# Side-chain replacements in a nanobody against an HD domain-containing protein

A surface rich in charged groups poses a chemical problem: a binder must displace the water around them and offer suitable partners in return. The site on this target, an HD domain-containing protein, mixed acidic and basic side chains with tyrosines, aliphatic groups and exposed loop backbone. All structures described here were modeled, and the effects on binding are computed estimates that have not been tested experimentally.

Target sequence: MSTIGAGILAAMPLHTLSDVHGESGLRQRLSLEAERKLPDPERVSAALDFAAELHREDAYGREPYLNHLLRVSIRIVSHYEVHDTDVVVAGLLHDAAEDHAAELAGPHATPAEQTTAALAALTTRFGPRVANLVAAVTNPASEPGEDRHIRYREHVAAALERDPWARVVKISDFTDNGVGILYADEQAVMHKLATKYRPLTGVYRDLITRADTPLAAHVKQHILDQLDTADARFDAILGGAND

Starting nanobody: EVQLVESGGGLVQPGGSLRLSCAASGRAVSSLIMAWYRQAPGKGRELVAGITNRGDTEYADSVKGRFTISRDNAKNTLYLQMNSLRPEDTAVYYCAARYRRYPFDDDFDESTMAYWGQGTLVTVSS

Predicted complex (target, then binder):
Amino acid sequence: MSTIGAGILAAMPLHTLSDVHGESGLRQRLSLEAERKLPDPERVSAALDFAAELHREDAYGREPYLNHLLRVSIRIVSHYEVHDTDVVVAGLLHDAAEDHAAELAGPHATPAEQTTAALAALTTRFGPRVANLVAAVTNPASEPGEDRHIRYREHVAAALERDPWARVVKISDFTDNGVGILYADEQAVMHKLATKYRPLTGVYRDLITRADTPLAAHVKQHILDQLDTADARFDAILGGAND
Amino acid sequence: EVQLVESGGGLVQPGGSLRLSCAASGRAVSSLIMAWYRQAPGKGRELVAGITNRGDTEYADSVKGRFTISRDNAKNTLYLQMNSLRPEDTAVYYCAARYRRYPFDDDFDESTMAYWGQGTLVTVSS
Repeated sequence: MSTIGAGILAAMPLHTLSDVHGESGLRQRLSLEAERKLPDPERVSAALDFAAELHREDAYGREPYLNHLLRVSIRIVSHYEVHDTDVVVAGLLHDAAEDHAAELAGPHATPAEQTTAALAALTTRFGPRVANLVAAVTNPASEPGEDRHIRYREHVAAALERDPWARVVKISDFTDNGVGILYADEQAVMHKLATKYRPLTGVYRDLITRADTPLAAHVKQHILDQLDTADARFDAILGGAND
Repeated sequence: EVQLVESGGGLVQPGGSLRLSCAASGRAVSSLIMAWYRQAPGKGRELVAGITNRGDTEYADSVKGRFTISRDNAKNTLYLQMNSLRPEDTAVYYCAARYRRYPFDDDFDESTMAYWGQGTLVTVSS
């Protein structure tokens, strides 16, 4: 295992870091950022180990799901300049209740009981603020006959209006999906994903520009530029306005 | 690593009911995207019903209102309740499962299914 220089790691775009150095490079990058910038970096290591086990068989395209979680949290601490350990930990855990509520809750219960029990388990392990951030970005199961993607958009918009720090977590998540869409490398999947993601960019533009979004002005502009990049990629995949 | 075993098939008269079971091992059913497929003699395999890891369901038009997919997390088992059975429901029924691979990648495309049971025969005849 080779050690990558801290300056190189810090200069490398996140999807390039994933592509060239994989999970090991992403772990090194997050560890360096947490040690330098956060008051209690051991909490990041604990959350990372927990997320790694929980998502051990989950994929994000051709890479482990953990790589997506790593990029989300690195973006929060490094690109967004958020030196708040709870928010960085919530980045690693943001899909824990969404994807694995039953595992966290145990082998019984309806979906409604599972989510509540999963969030209680996260509260016990990582504290109430982390669990509340995860709760704010966790979407409930759809009712039969509902359009899952419309319900998702409506829930995201409402929940994130109420919780500015959850907004930060979810914007990092969406940015990773959007700017990273070309790395998926399956054209039919890209088309399906772009169709679903494209309507969300306006929602996130509205959220990022709110006065109560707790980010510096230059960070907000960086995020808007990233959303423009994502839109350009979605448009290329979908064939543009004349297709 | 994930193993699926179907049971509950058999012979039933038109208008009758059957409940198929799919016992899973190796992974909790609550963490899987799971579905029932069927293959009638001389036909391709088709989706009957699916359930995502979050509990969202989808049904083929031909079975809506008659069939119900569900799961029991404590027993680690997927079910298909089949009511008002018709002769055209006669098929081998397969349980299938996979992991989610992307956000929003929770459809029931047969080609993405990684784990399959051996099937259970349902015959509907008068």

Residues are numbered sequentially along each chain, without an antibody numbering scheme. Each step modified the parent, meaning the best design so far, and was compared with it.

1. R100K replaced a CDR3 arginine that formed a salt bridge with target D99. The prediction was a probable gain in affinity, and this variant became the parent. Lysine kept the bridge, packed against target D58, Y65 and D99, and made a backbone hydrogen bond with target A59. Its smaller charged group may have fitted this acidic region better.

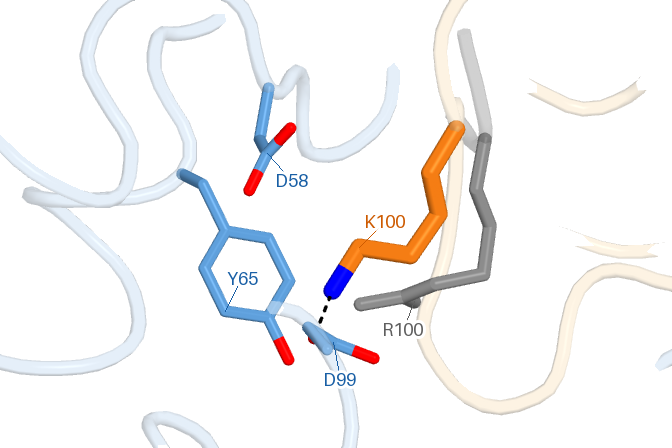
R100K is shown with target D58, Y65 and D99, with the old side chain in gray, the new one in orange and target residues in blue. Throughout, dashed lines are the polar contacts of just the one model drawn; the text follows the consensus of the predictions, so the two can differ.

2. A114K put a charge at a CDR3 position that had no lasting contact with the target. Predicted binding stayed about level, and the parent was retained. Lysine found no steady partner either, which probably explained the indifference despite some contact changes elsewhere.

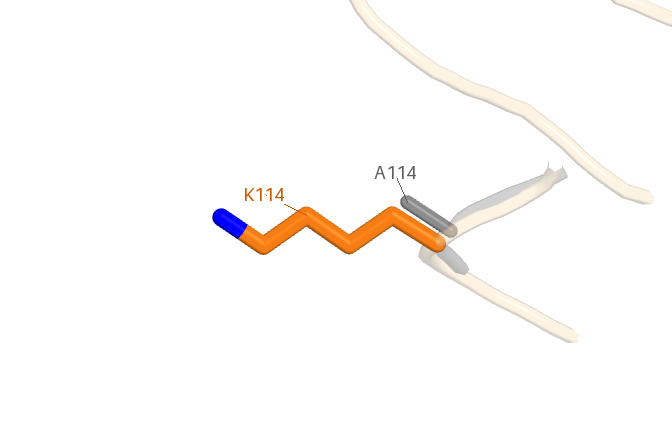
A114K is shown with no target residue near enough to draw.

3. D107E lengthened a CDR3 aspartate that lay against target K192 and paired with its charge. The replacement left modeled binding essentially as it was and was not kept. Glutamate only grazed K192, suggesting that this salt bridge contributed little.

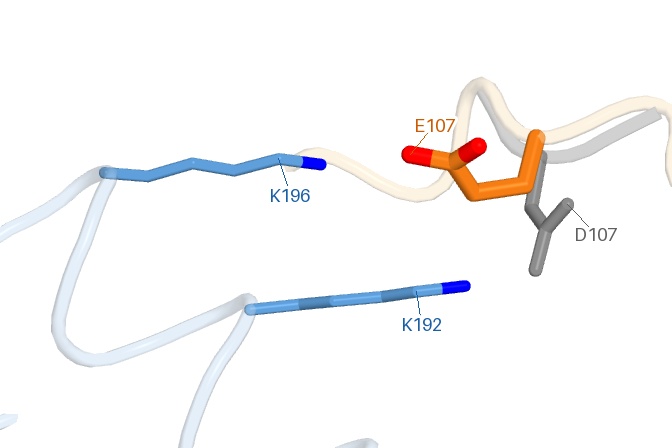
D107E is shown with target K192 and K196.

4. T57Q replaced a CDR2 threonine that brushed target P144 and R148. The predicted hold on the target was much as before, so the parent stood. Glutamine made the same marginal contacts, and its extra reach apparently offered no advantage.

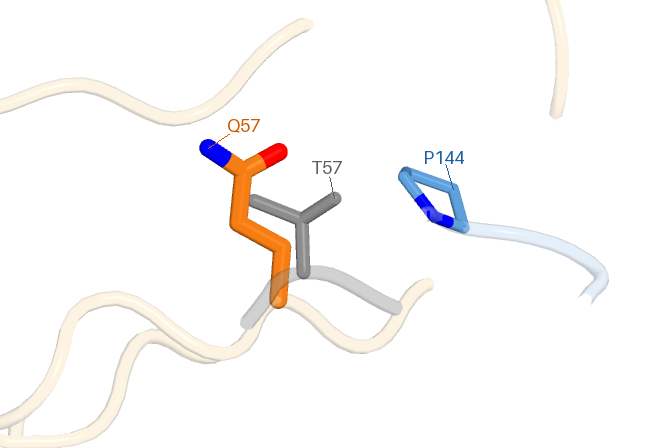
T57Q is shown beside target P144.

5. Y99I removed a CDR3 ring that rested on target E57. Computed target engagement was comparable to the parent's, and tyrosine was retained. Isoleucine scarcely reached target A59, and binder K100 lost contacts, while binder Y102 and P103 gained hydrogen bonds to target D185 and Y197, respectively. These changes may have balanced out.

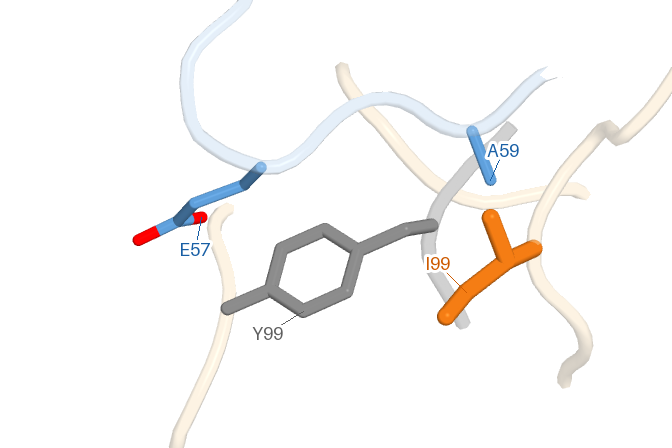
Y99I is shown with target E57 and A59.

6. P103I+D106T changed a CDR3 proline that packed against target Y60 and Y65, and an aspartate that formed salt bridges with target R148 and K196. The pair greatly weakened predicted affinity and was discarded. No reliable bound arrangement emerged, so contacts could not explain the loss. Proline may have helped shape the loop, but the two effects were not separated.

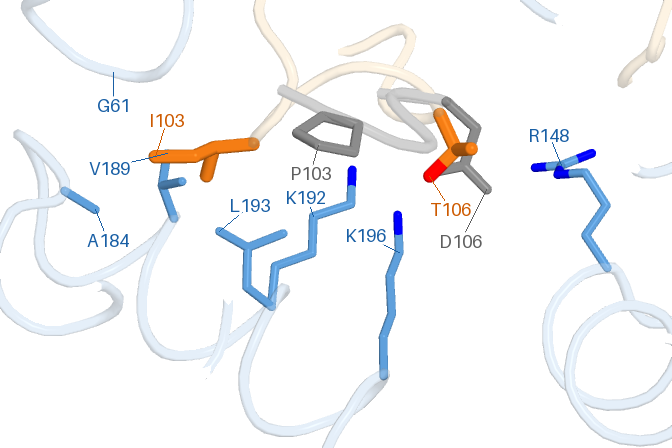
P103I+D106T is superimposed on the parent's pose, near target G61, R148, L193 and K196.

7. D106W replaced that same aspartate, the partner of target R148 and K196, with a large aromatic residue. The models indicated probably no real difference in affinity, and the parent remained. Tryptophan lay against target R148 and H149, so packing may have compensated for the lost salt bridges. This tolerance cast suspicion on the proline replacement in step 6, although threonine was never tested alone.

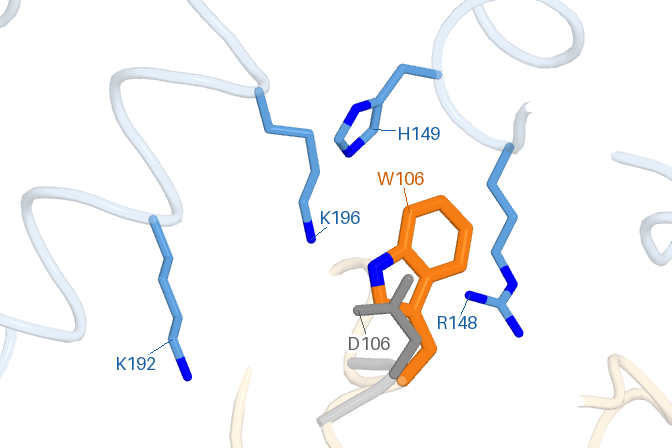
D106W is shown with target R148, H149, K192 and K196.

8. R54L replaced a CDR2 arginine that packed against target E98 and formed a salt bridge with it. Predicted binding dropped, and arginine was kept. Leucine preserved the packing but could not complement the charge. Binder K100 paired with E98 instead and lost its contacts with target D58 and A59, so the cost probably extended into CDR3.

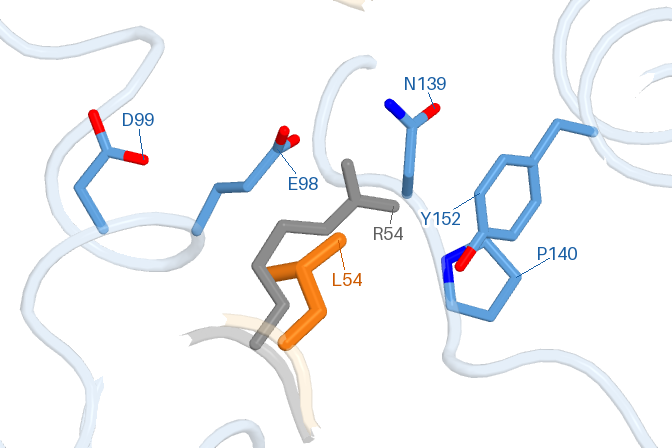
R54L is shown with target E98, D99, N139, P140 and Y152.

9. S30G removed a CDR1 side chain that only skimmed target D99 and A102. The replacement boosted predicted binding greatly and was carried forward. Glycine itself made little contact, but binder R27 exchanged its packing against target E57 for contact with R56, a hydrogen bond to the L54 backbone and a salt bridge with E103. The backbone freedom of glycine may have let the loop settle more favorably.

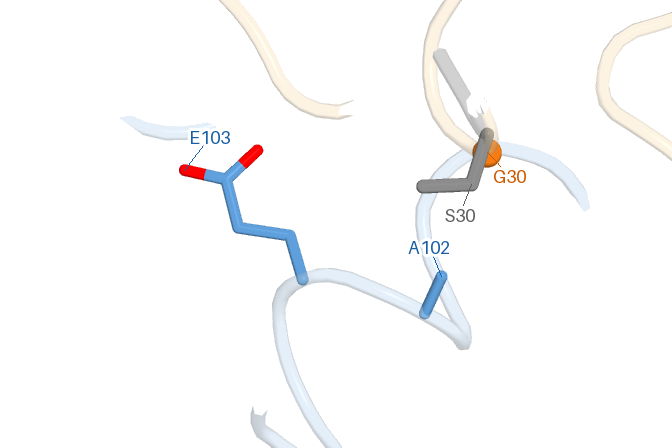
S30G is shown with target A102 and E103.

10. S31L replaced a CDR1 serine that sat against target H100 and hydrogen-bonded to both H100 and E103. The modeled hold was far looser, and the parent was retained. The nanobody shifted, leucine lay against target E57, and binder R27 lost its contacts with target L54 and R56. A bulky nonpolar group probably could not occupy the hydroxyl's polar niche.

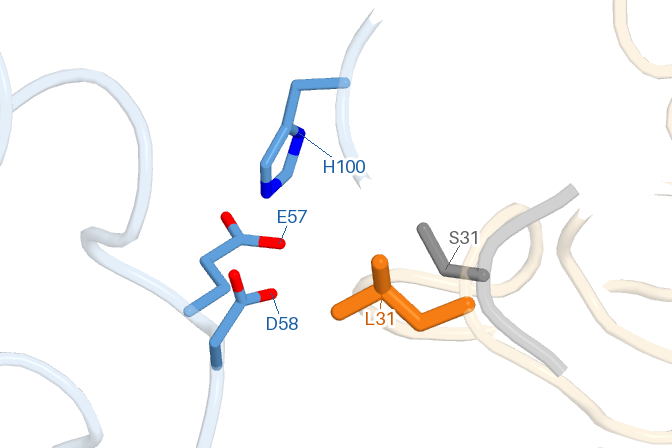
S31L is shown with target E57, D58 and H100, with the parent superimposed on the variant's pose.

11. A28V+F104H changed a CDR1 alanine with no stable target contact and a CDR3 phenylalanine that leaned on target K196. Predicted engagement improved, and both replacements entered the parent. Valine reached target A102, while histidine packed among target Y152, K196 and Y197 and hydrogen-bonded to Y152. Either set of contacts, or both, could have supplied the gain.

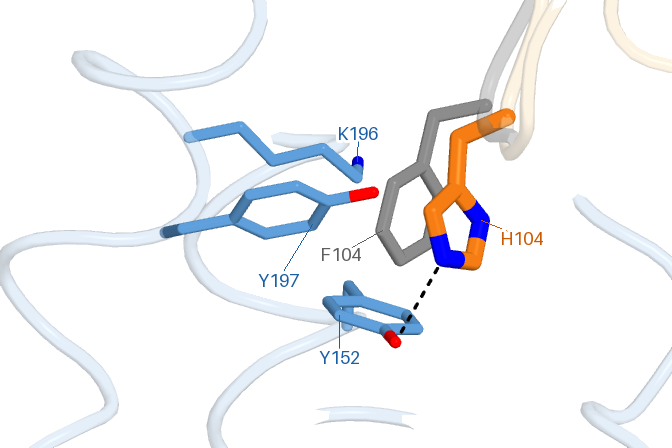
F104H is shown with target Y152, K196 and Y197.

12. R101W replaced a CDR3 arginine that made a backbone hydrogen bond with target G61 and a salt bridge with target E186. Expected affinity weakened sharply, and the variant was set aside. The model could not place the nanobody with confidence, leaving lost charge and added ring bulk as possible but unconfirmed causes.

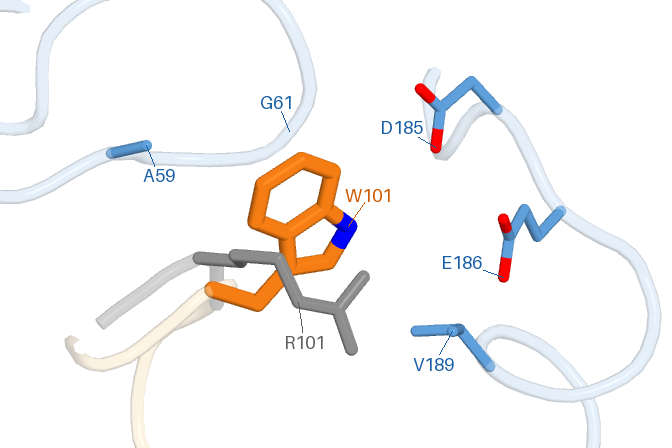
R101W is shown with target A59, G61, D185, E186 and V189.

13. S31N+Y102S changed the serine bonded to target H100 and E103, along with a CDR3 tyrosine that covered target G61 and V189 and hydrogen-bonded to D185. The estimate was a large loss in affinity, so neither was kept. In a shifted pose, asparagine held H100 but not E103, and the new serine made only a backbone hydrogen bond with target A59. Binder R27 also lost its bridge to E103. Both replacements may have contributed.

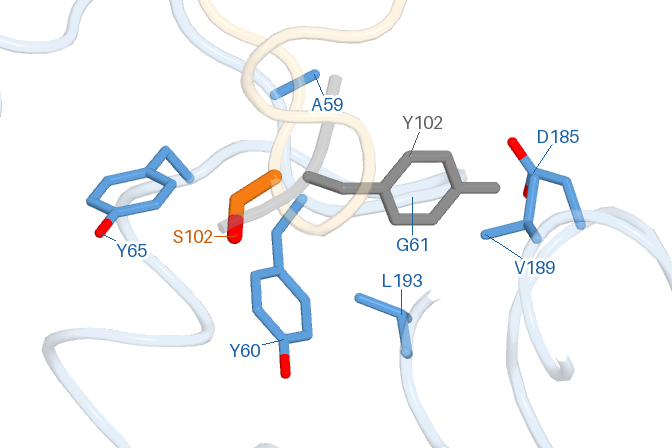
Y102S is shown with target residues including A59, G61, D185 and V189.

14. P103L replaced the CDR3 proline that rested against target Y60. Computed binding dropped steeply, and proline stayed. Leucine touched target Y60, G61 and L193, but the nanobody moved and binder K100 lost its contacts with target Y65. Together with step 6, this suggested that proline's backbone constraint mattered more than extra nonpolar surface.

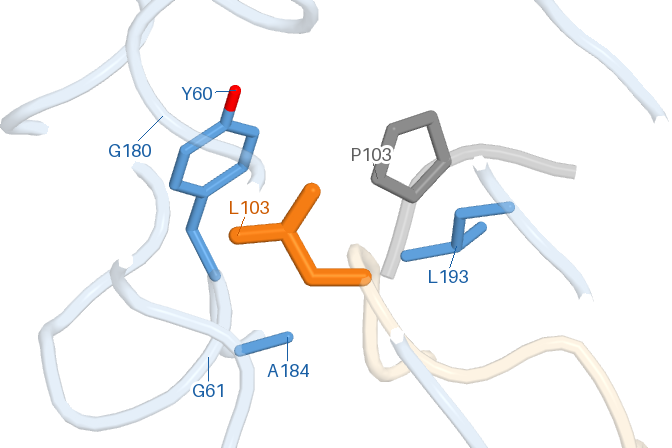
P103L is shown near target Y60, G61 and L193, with the parent superimposed on the variant's pose.

15. D56A+Y102M changed a CDR2 aspartate in slight contact with target S142 and R148, and the tyrosine that engaged target G61, D185 and V189. The pair reduced predicted binding and was not adopted. Alanine only brushed S142, methionine packed against target Y60 instead, and binder S31 and H104 lost hydrogen bonds. Removal of the tyrosine was a plausible cause, though its effect was not isolated.

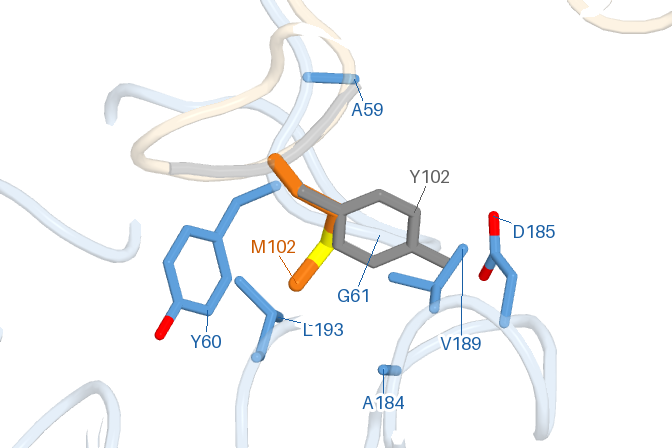
Y102M is shown with target residues including Y60, G61, D185 and V189.

16. H104L replaced the histidine that hydrogen-bonded to target Y152 and packed among Y152, K196 and Y197. The expected hold was about unchanged, and histidine remained. Leucine packed against the same residues and made a backbone hydrogen bond to K196. The bond to Y152 therefore seemed dispensable when that packing was preserved.

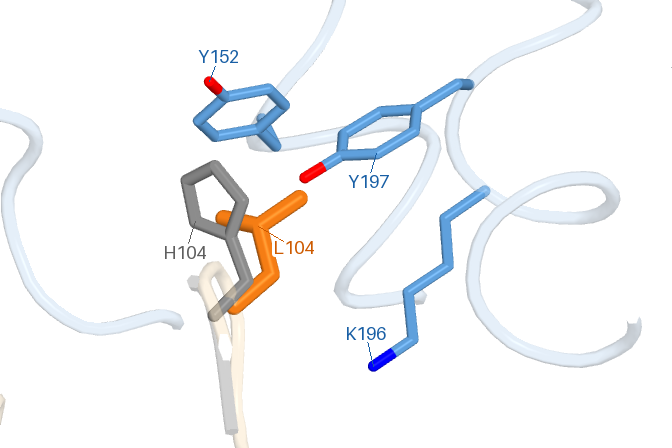
H104L is shown with target Y152, K196 and Y197.

17. V29L+Y102G enlarged a CDR1 valine with no steady target partner and removed the tyrosine side chain that met target G61, D185 and V189. Modeled engagement was reduced, and the parent stood. Leucine found no partner, while glycine made only a backbone hydrogen bond with target A59. The missing tyrosine was again a likely cause, although an effect of V29L could not be excluded.

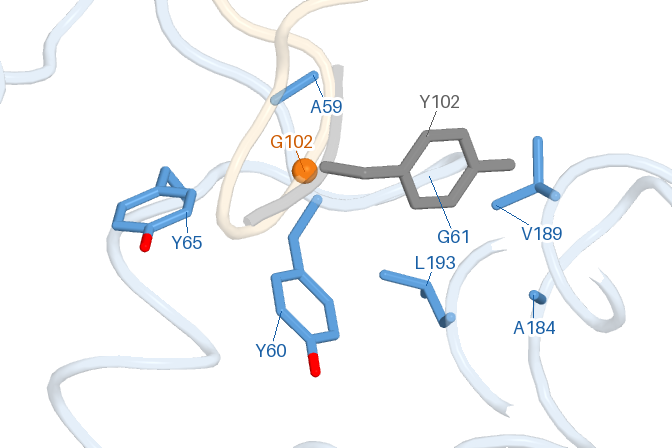
Y102G is shown with target residues including A59, Y60, G61 and V189.

The best design overall was the parent established in step 11. It carried A28V+S30G+R100K+F104H and was predicted to bind far better than the starting nanobody, with a confidently modeled interface.

Final sequence: EVQLVESGGGLVQPGGSLRLSCAASGRVVGSLIMAWYRQAPGKGRELVAGITNRGDTEYADSVKGRFTISRDNAKNTLYLQMNSLRPEDTAVYYCAARYKRYPHDDDFDESTMAYWGQGTLVTVSS

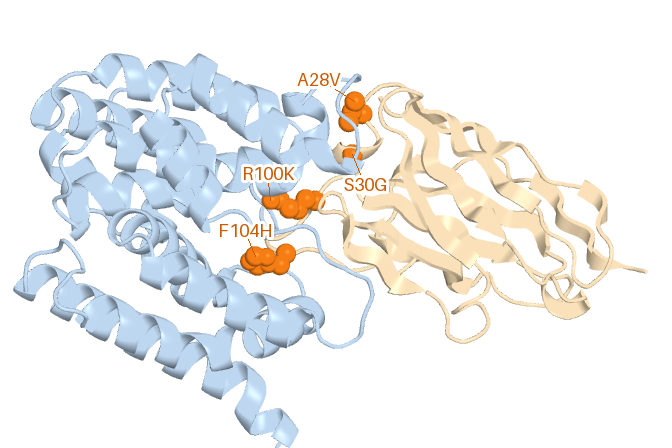
The final complex is shown with the target in pale blue, the binder in pale orange and the side chains that differ from the start as orange spheres.

The predictions favored a binder that met the target's acidic groups with positive charges: R27 at target E103, R54 at E98, R101 at E186, and lysine in preference to arginine at position 100, facing D99. In CDR1 they favored glycine at 30 and a small hydrogen-bonding serine at 31. In CDR3 they favored proline at 103 against target Y60 and probably tyrosine at 102, although that residue was only ever replaced alongside another. Valine at 28 and histidine at 104 were favored as a pair, with leucine serving about equally well at 104.

Binder positions 57, 99, 106, 107 and 114 tolerated the single replacements tried, without predicted benefit. The changes to avoid were hydrophobic residues in place of binder S31, R54 or R101, loss of P103, and probably loss of the Y102 ring.